# An antibody Fv against a carrier domain-containing protein

The binder covered two neighboring surfaces of a carrier domain-containing protein from Verrucomicrobiota: a largely hydrophobic helix face, and loops that mixed nonpolar side chains with arginines.

Target sequence: MTVKREQVLTIILETLHELGEDIASDELMNADEATRLFGARSPLDSINLVNFIAEVEERISDDFGIEIVLANQNAMSMTHSPFRRVSSCTDYVLTLIEQQKS

Starting Fv: VH: EVQLVESGPALVKPTQTLTLTCSFSGFSLDTEGTGVSWIRQPPGKALEWLALILRDEDDDYITYSSSLKTRLTISKDTSKSQVVLTMTNMDPVDTATYYCARSSSGEGSPGTFLDLWGRGTLVTVSS VL: QPVLTQPPSASGTPGQRVTISCSGSSSLFGYLVVSWYQQVPGTAPKLLIYGNDKRPSGVPDRFSGSKSATSASLAISGLQSEDEADYYCAATFAVAPSPTVFGGGTKLTVL

This is the structural model for those sequences.
């Protein structure tokens, strides 16, 4: 089974949209590839980000039967973090999924 | 020489606003992942983190202790190499030594740690 | 908000190995990165360990850190009389800048 980027992006955006409803954040409810996940311009606080990461890990497991660990990876420096934006997070998740197949 | 030095009043009356200044040298707050935190320690008690200002791309990331958030403001004055903390509505339970410390993020994690500390300044809140 | 729990005290004799634990909620602890600080009475804290297990330059290699999914540990081998101090664990989330939480501190006595 080949997991496509669009499938991962859909999981991430749906997770952000649901979180946006829970905390009444219009920016999260309208999240897209450019939405920041951490930093000064992010609509997420640190607890919300950790909850998001845990939920994405769970949904990837549920939907694809693939176990990935976003939470236990040492992130790169602030400049190179995969969690900077939705787009980079999506690509990172896809990379981890592909590593499980080799 | 890399240093941080805290300054401010030694005595504050209840309800007054405390203003503390952290003067630093030997590093820049314009470096990604570098910042300043404020930490306090009541006499004989544990360390309590208060606030962070941290460089994040072309902006500053600012966050506060959740329990004290409504009373705290952190800012920087780049022309003076200073970070300023204000804390409103001071109370005798706020008597503590106040430290500023450099916050750094290491390779492999955006998570921060406090790698250089000032000597601290004692603030007593008493009528 | 995460809470970090440390034993209030620990003790050892010179030359022995002492460990100081730091624990929190298992659901949140896996997302944290831990640092450790030494505070000699009357002085400012000093960084001992960052990134769970990394030692900054100038810290002796008899200090080491480790972390599991539910706890972190500071180990001091070859205990010396100058190691008598207060020790604090602290944590932030590993994946993003976040508030720092300190443990309650452990007073280490060298017998």
């Amino acid at each position: 089974m080949t997991v496509k980027r669009e499938q991962v992006l859909t999981i991430i955006l749906e997770t952000l949209h649901e979180l946006g409803e829970d905390i009444a954040s219009d920016e999260l409810m309208n999240a897209d590839e450019a939405t920041r996940l951490f930093g000064a311009r992010s609509p997420l606080d640190s607890i919300n980000l950790v909850n998001f990461i845990a939920e994405v890990e769970e949904r990837i497991s549920d939907d694809f039967g693939i176990e990935i660990v976003l939470a236990n990876q040492n992130a790169m420096s602030m400049t190179h973090s995969p969690f900077r934006r939705v787009s980079s997070c999506t690509d990172y998740v896809l990379t981890l999924i592909e590593q499980q197949k080799s | 020489e890399v240093q941080l030095v805290e300054s401010g009043p030694a005595l504050v009356k209840p309800t007054q606003t405390l203003t503390l200044t952290c003067s630093f040298s030997g590093f820049s707050l314009d470096t990604e992942g570098t910042g300043v935190s404020w930490i306090r320690q009541p006499p004989g008690k544990a360390l309590e983190w208060l606030a962070l200002i941290l460089r994040d791309e072309d902006d500053d990331y600012i966050t506060y202790s959740s329990s004290l958030k409504t009373r705290l403001t952190i800012s920087k004055d780049t022309s003076k190499s200073q970070v300023v903390l204000t804390m409103t509505n001071m109370d005798p339970v706020d008597t503590a030594t106040y430290y500023c410390a450099r916050s750094s993020s290491g390779e492999g994690s955006p998570g921060t740690f406090l790698d250089l500390w000032g000597r601290g300044t004692l603030v007593t809140v008493s009528s | 908000q995460p809470v970090l729990t440390q034993p209030p005290s620990a003790s050892g004799t010179p030359g022995q190995r002492v460990t100081i634990s730091c624990s929190g909620s298992s659901s949140l602890f896996g997302y944290l990165v831990v640092s450790w600080y030494q505070q000699v009475p009357g002085t400012a804290p000093k960084l001992l360990i960052y990134g769970n297990d990394k030692r900054p330059s100038g810290v002796p290699d008899r200090f080491s850190g480790s972390k599991s999914a539910t706890s972190a540990s500071l180990a001091i081998s070859g205990l010396q009389s100058e190691d008598e101090a207060d020790y604090y664990c602290a944590a932030t989330f590993a994946v993003a800048p976040s508030p720092t939480v300190f443990g309650g501190g452990t007073k280490l006595t060298v017998l």

The helix face ran from S46 to E57, while the loops presented F38, M78 and F83 along with R36, R41 and R84. Binder residues are marked HC (heavy chain) or LC (light chain), and unmarked residues belong to the target. Numbering is sequential along each chain.

All structures and binding outcomes here were computed rather than measured. Each design was made from, and compared with, the best one so far, called the parent.

## The helix face and the loop around M78

LC L28K/V95I was predicted to improve binding and became the parent. LC L28 had lacked a stable partner, whereas the lysine lay against V50 and hydrogen-bonded to N51. LC I95 kept the valine's contacts with I53 and F83 and exchanged L49 for A71. Nearby, LC Y31 gained E57 and LC F93 lost I47. Either the lysine's reach or the isoleucine's extra carbon could have helped.

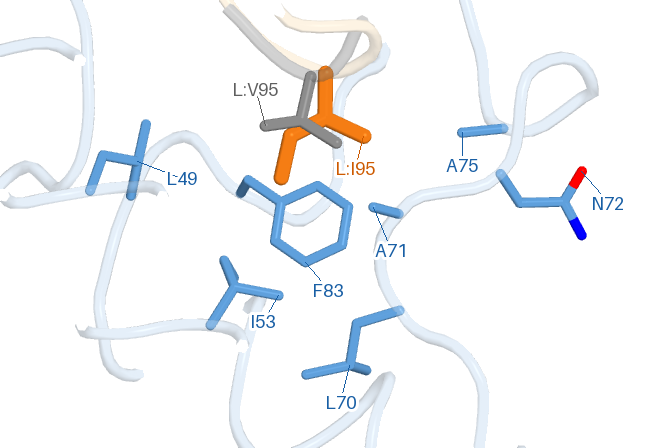
LC V95I is shown among target L49, I53, A71 and F83, with the old side chain gray, the new one orange and target residues blue. Only one of the repeated predictions is pictured each time, with dashes for its possible hydrogen bonds; the text follows the consensus of the predictions, so the two can differ.

HC G33S/G106N came out behind in the prediction. The glycines had grazed M78 and S77, respectively, and neither replacement found a lasting contact. HC G108 gained a backbone hydrogen bond to M78, but HC L54, HC D56 and HC P110 all stopped packing against that methionine. The loops may have needed glycine's flexibility to surround it.

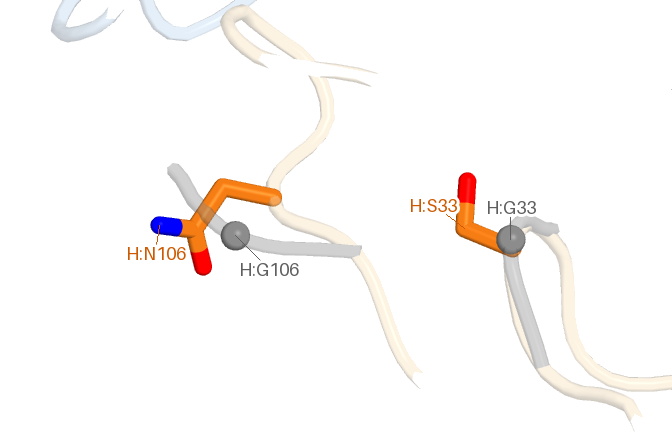
HC G33S/G106N is shown with the old binder laid onto the new pose and no target residue close enough to draw.

HC R55M left predicted binding about the same, and the parent stayed. Both side chains only brushed M78, and HC D59 lost its contact with A40. The arginine's charge appeared to contribute little.

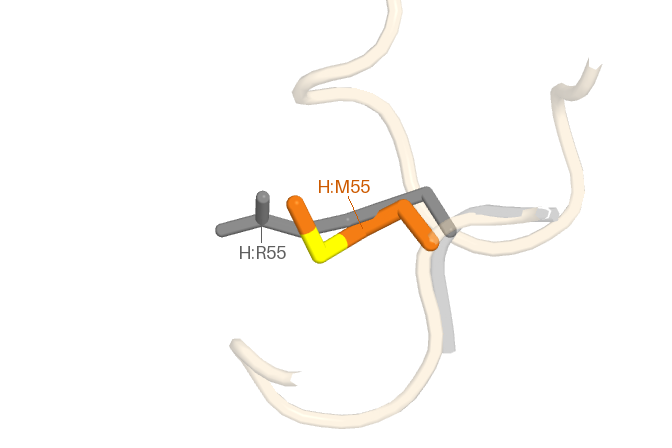
HC R55M is shown with no target residue near enough to draw.

HC L54F/G108L was computed to be strongly unfavorable. HC L54 had rested against M78, but the phenylalanine scarcely met it, and HC D56 and HC P110 lost their hold on it too. HC L108 only skimmed N74 and M76. Added bulk at either site may have disturbed the fit around the methionine.

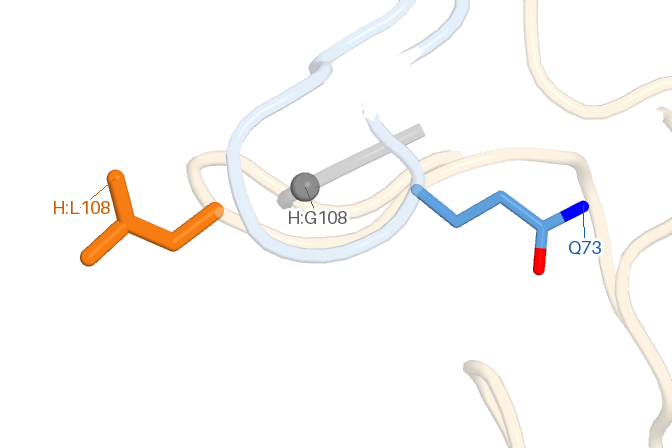
HC G108L is shown beside target Q73.

LC K28Y/Y31L fell far behind the parent in the prediction. Tyrosine at LC 28 gave up the hydrogen bond to N51 and hardly reached V50. LC Y31 had spanned V50, A54, E57 and A71 and hydrogen-bonded to E57, whereas leucine retained only V50. Both substitutions removed polar anchors on the helix, so either could account for the loss.

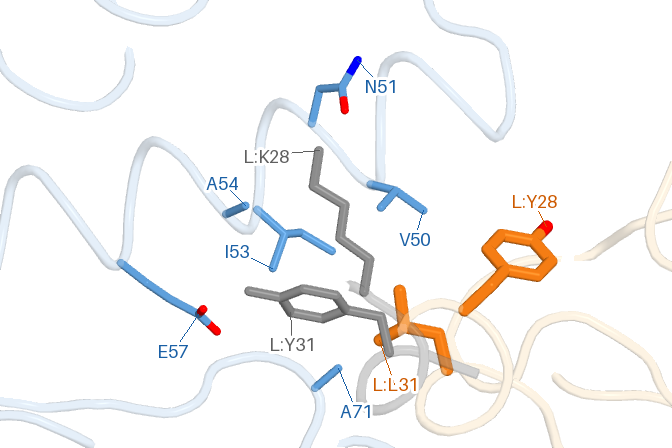
LC K28Y/Y31L is shown with target V50, N51, A54, E57 and A71.

HC G108D with LC I95V was predicted to impair binding. The aspartate lost the glycine's faint contacts along Q73 to M76, and HC D56 and HC P110 again came off M78. LC V95 kept A71 and F83 and made a backbone hydrogen bond to S81, but no longer reached I53. Thinner hydrophobic packing by both chains was a plausible cause.

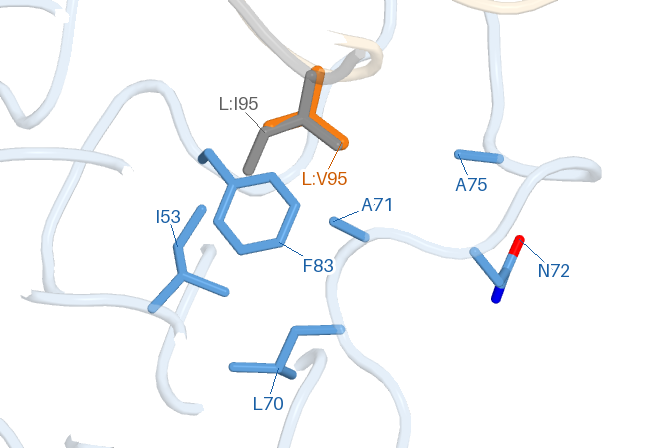
LC I95V is shown among target I53, A71 and F83.

The prediction for HC E32N/G108S was unfavorable. HC E32 had lain against M78 and formed a salt bridge with R84, while the shorter, neutral asparagine met T79 instead. HC S108 found no regular partner. Despite new contacts elsewhere, HC D56 lost its hydrogen bond to the A40 backbone, and both it and HC P110 left M78. All three replacements of HC G108 shared that loss at M78, which suggested a structural role for the glycine, though none was tested alone.

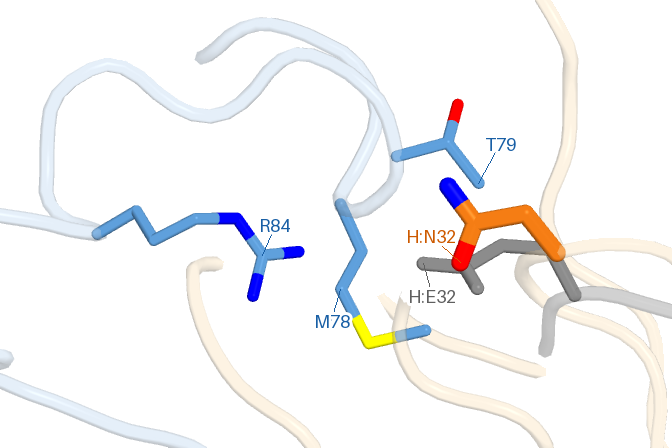
HC E32N is shown with target M78, T79 and R84.

## The CDR3 loops and CDR-L1

LC F93V came out ahead in the prediction and was carried forward. The phenylalanine had contacted L49 and V50, and the valine sat against S46 and V50. Meanwhile LC K28 gained A54 and LC I95 gained L49. A smaller nonpolar side chain probably let its neighbors settle closer to the helix, showing how a substitution can act through the residues around it.

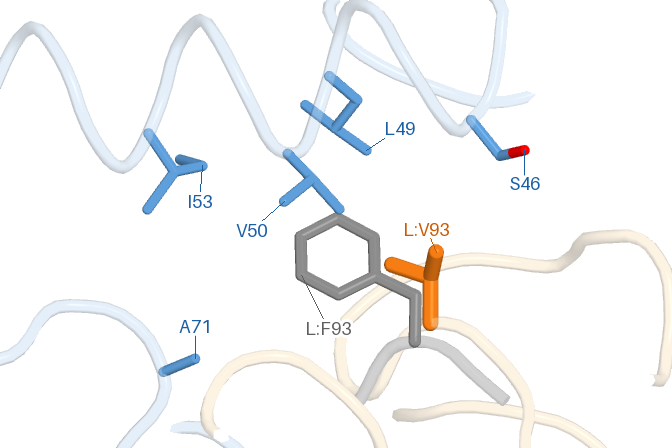
LC F93V is shown with target S46, L49, V50 and I53.

HC E107D was computed to be roughly neutral and was not kept. Neither acid engaged the target consistently, so shortening the side chain had little to disrupt. A new contact between HC P110 and Q73 brought no evident benefit.

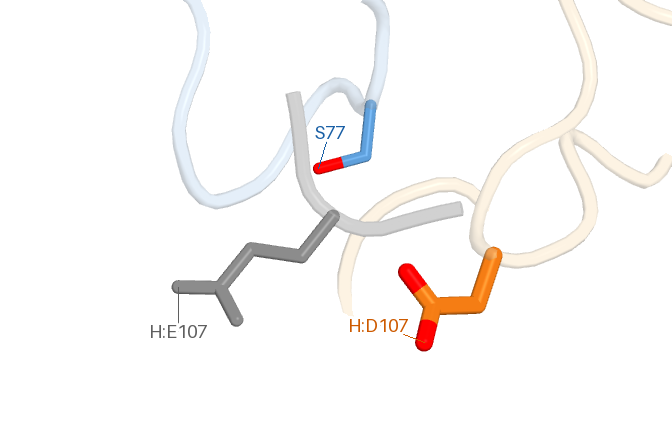
HC E107D is shown near target S77, with the old binder laid onto the new pose.

HC P110Y with LC Y31N was predicted to impair binding severely. HC Y110 traded the proline's contact with M76 for F38 and S81. LC N31 made only glancing contacts where tyrosine had covered V50, I53, A54 and E57, and the hydrogen bond to E57 disappeared. LC I95 also lost L49. This second large setback on replacing LC Y31 pointed to the value of its ring and hydroxyl, although removing a rigid proline may have contributed.

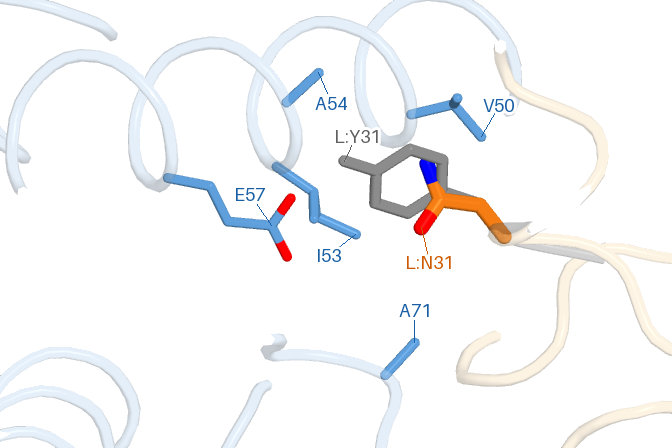
LC Y31N is shown against target V50, I53, A54, E57 and A71.

HC S104G with LC L32Y was computed to be favorable, and both substitutions entered the parent. Neither residue at HC 104 held a contact with the target. At LC 32, tyrosine reached V50, which leucine had not. Extra cover over that hydrophobic side chain was the visible gain, but an effect of the glycine on loop shape could not be excluded.

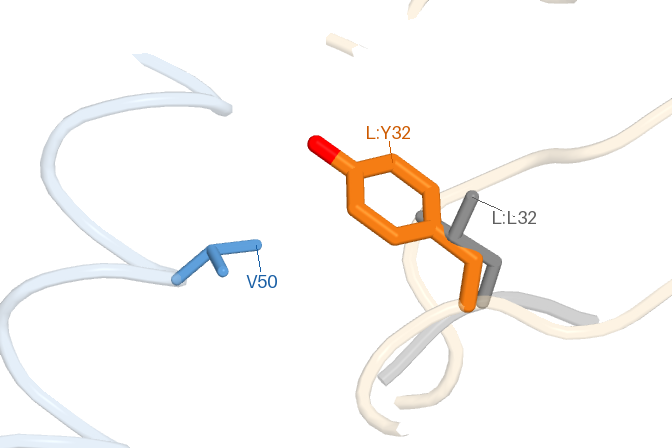
LC L32Y is shown beside target V50.

## The basic patch and CDR-L3

HC R55K/E57D came out level in the prediction, leaving the parent in place. Lysine skimmed M78 much as arginine had. HC E57 had formed salt bridges with R36 and R84, and the aspartate paired with R36 and R41. The clustered arginines seemed able to accommodate an acid of either length.

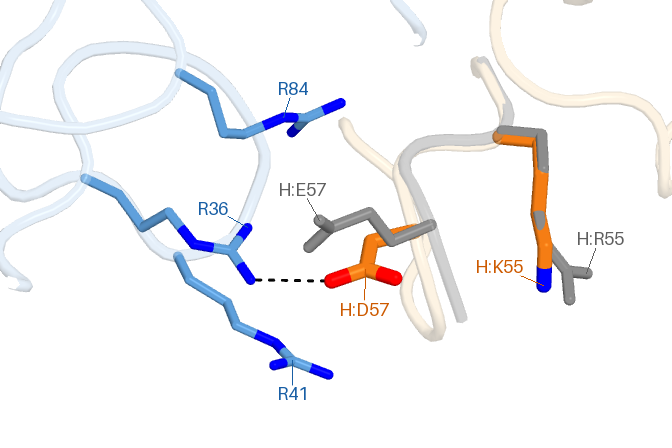
HC R55K/E57D is shown with target R36, R41 and R84.

LC S98G made no appreciable difference to predicted binding and was set aside. Serine and glycine both lay at the fringe of S46, and LC V93 picked up a contact with that residue. The binder's serine hydroxyl was apparently dispensable.

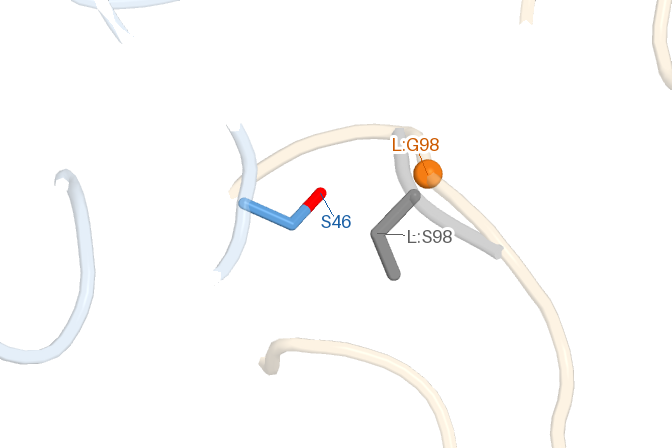
LC S98G is shown next to target S46.

LC I95W was computed to be highly unfavorable. Tryptophan contacted the same residues as isoleucine: L49, I53, A71 and F83. Elsewhere LC Y31 gained A71 and HC D56 lost M78. These modest changes did not explain so large an effect, though the rigid indole may have fitted poorly in a pocket suited to an aliphatic side chain.

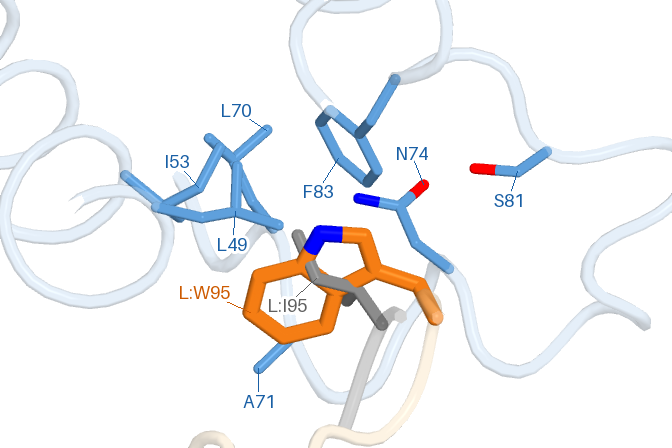
LC I95W is shown among target L49, I53, A71 and F83.

LC V93D was predicted to impair binding greatly. Valine had pressed against V50, whereas aspartate only grazed S46 and V50, and HC Y61 lost A40. A carboxylate sheds water at a high cost, and this mostly nonpolar site probably offered nothing in return. Taken with LC F93V, the result suggested that the position needed to be both compact and hydrophobic.

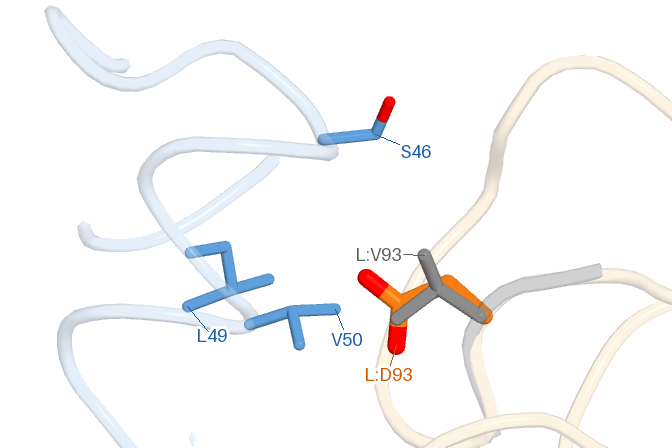
LC V93D is shown with target S46, L49 and V50.

## CDR-H2 on the loops and CDR-L1 on the helix

HC D56W/D60G trailed the parent in the prediction. HC D56 had touched G39 and M78, hydrogen-bonded to the A40 backbone and paired with R84. Tryptophan replaced all of this with packing against F38 and S81, and the salt bridges from HC E32 to R84 and HC E57 to R36 also broke. HC 60 stayed marginal to A40, so HC D56W was the likelier cause, though it was not isolated.

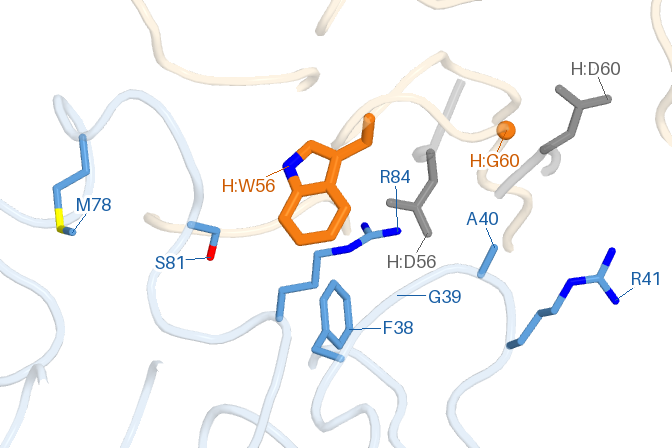
HC D56W/D60G is shown with target F38, A40, R41, M78, S81 and R84.

LC Y32M/A94G came out far behind in the prediction. Methionine failed to keep the tyrosine's contact with V50, and HC Y61 lost A40. Neither residue at LC 94 engaged the target. Like the original leucine, methionine lacked the broad ring that seemed to reach the helix from LC 32, but the glycine may also have loosened CDR-L3.

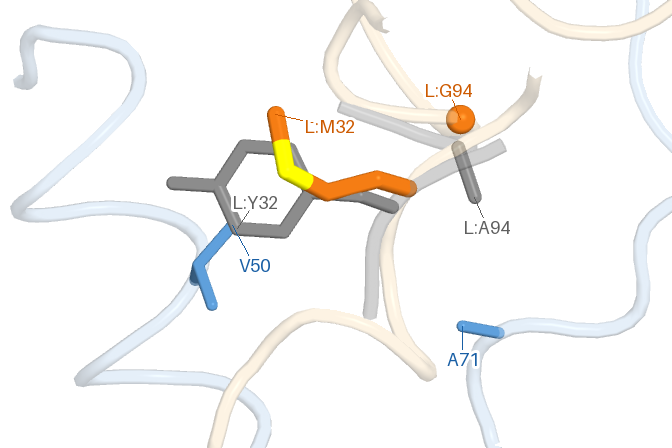
LC Y32M/A94G is shown with target V50 and A71.

## The whole interface

The best design combined HC S104G with LC L28K/L32Y/F93V/V95I. It was predicted to bind far better than the starting Fv, and its interface was modelled with confidence.

Final Fv: VH: EVQLVESGPALVKPTQTLTLTCSFSGFSLDTEGTGVSWIRQPPGKALEWLALILRDEDDDYITYSSSLKTRLTISKDTSKSQVVLTMTNMDPVDTATYYCARSGSGEGSPGTFLDLWGRGTLVTVSS VL: QPVLTQPPSASGTPGQRVTISCSGSSSKFGYYVVSWYQQVPGTAPKLLIYGNDKRPSGVPDRFSGSKSATSASLAISGLQSEDEADYYCAATVAIAPSPTVFGGGTKLTVL

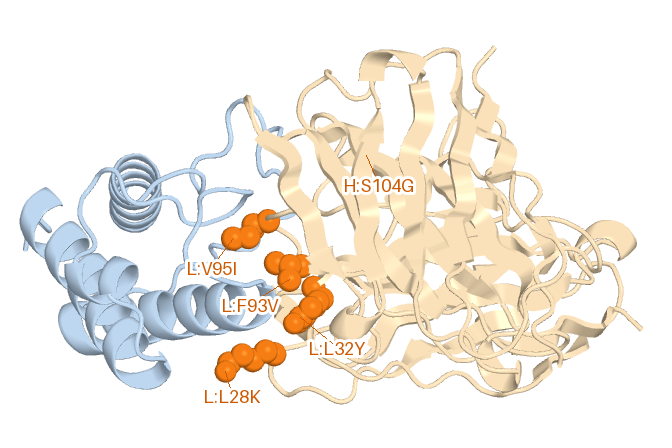
The final complex is shown with the target pale blue, the binder pale orange and side chains that differ from the start as orange spheres.

On the helix, the predictions favored nonpolar cover around V50 with hydrogen bonds at its edges: LC K28 to N51, LC Y31 to E57, and a second tyrosine at LC 32. These preferences came from paired substitutions. The most direct evidence was for a compact hydrophobic valine at LC 93, and for isoleucine over tryptophan at LC 95, among L49, I53, A71 and F83.

On the loops, the favored designs kept acids at HC 32 and HC 56 to 59 facing R36, R41 and R84, with either acid tolerated at HC 57. They also kept M78 enclosed by HC E32, HC L54, HC D56 and LC P97.

The predictions argued against an acid at LC 93 and large aromatics at LC 93 or LC 95. Less directly, they disfavored removing the CDR-L1 tyrosines, losing the acids at HC 32 or HC 56, and enlarging HC L54 or the HC glycines near the M78 loop.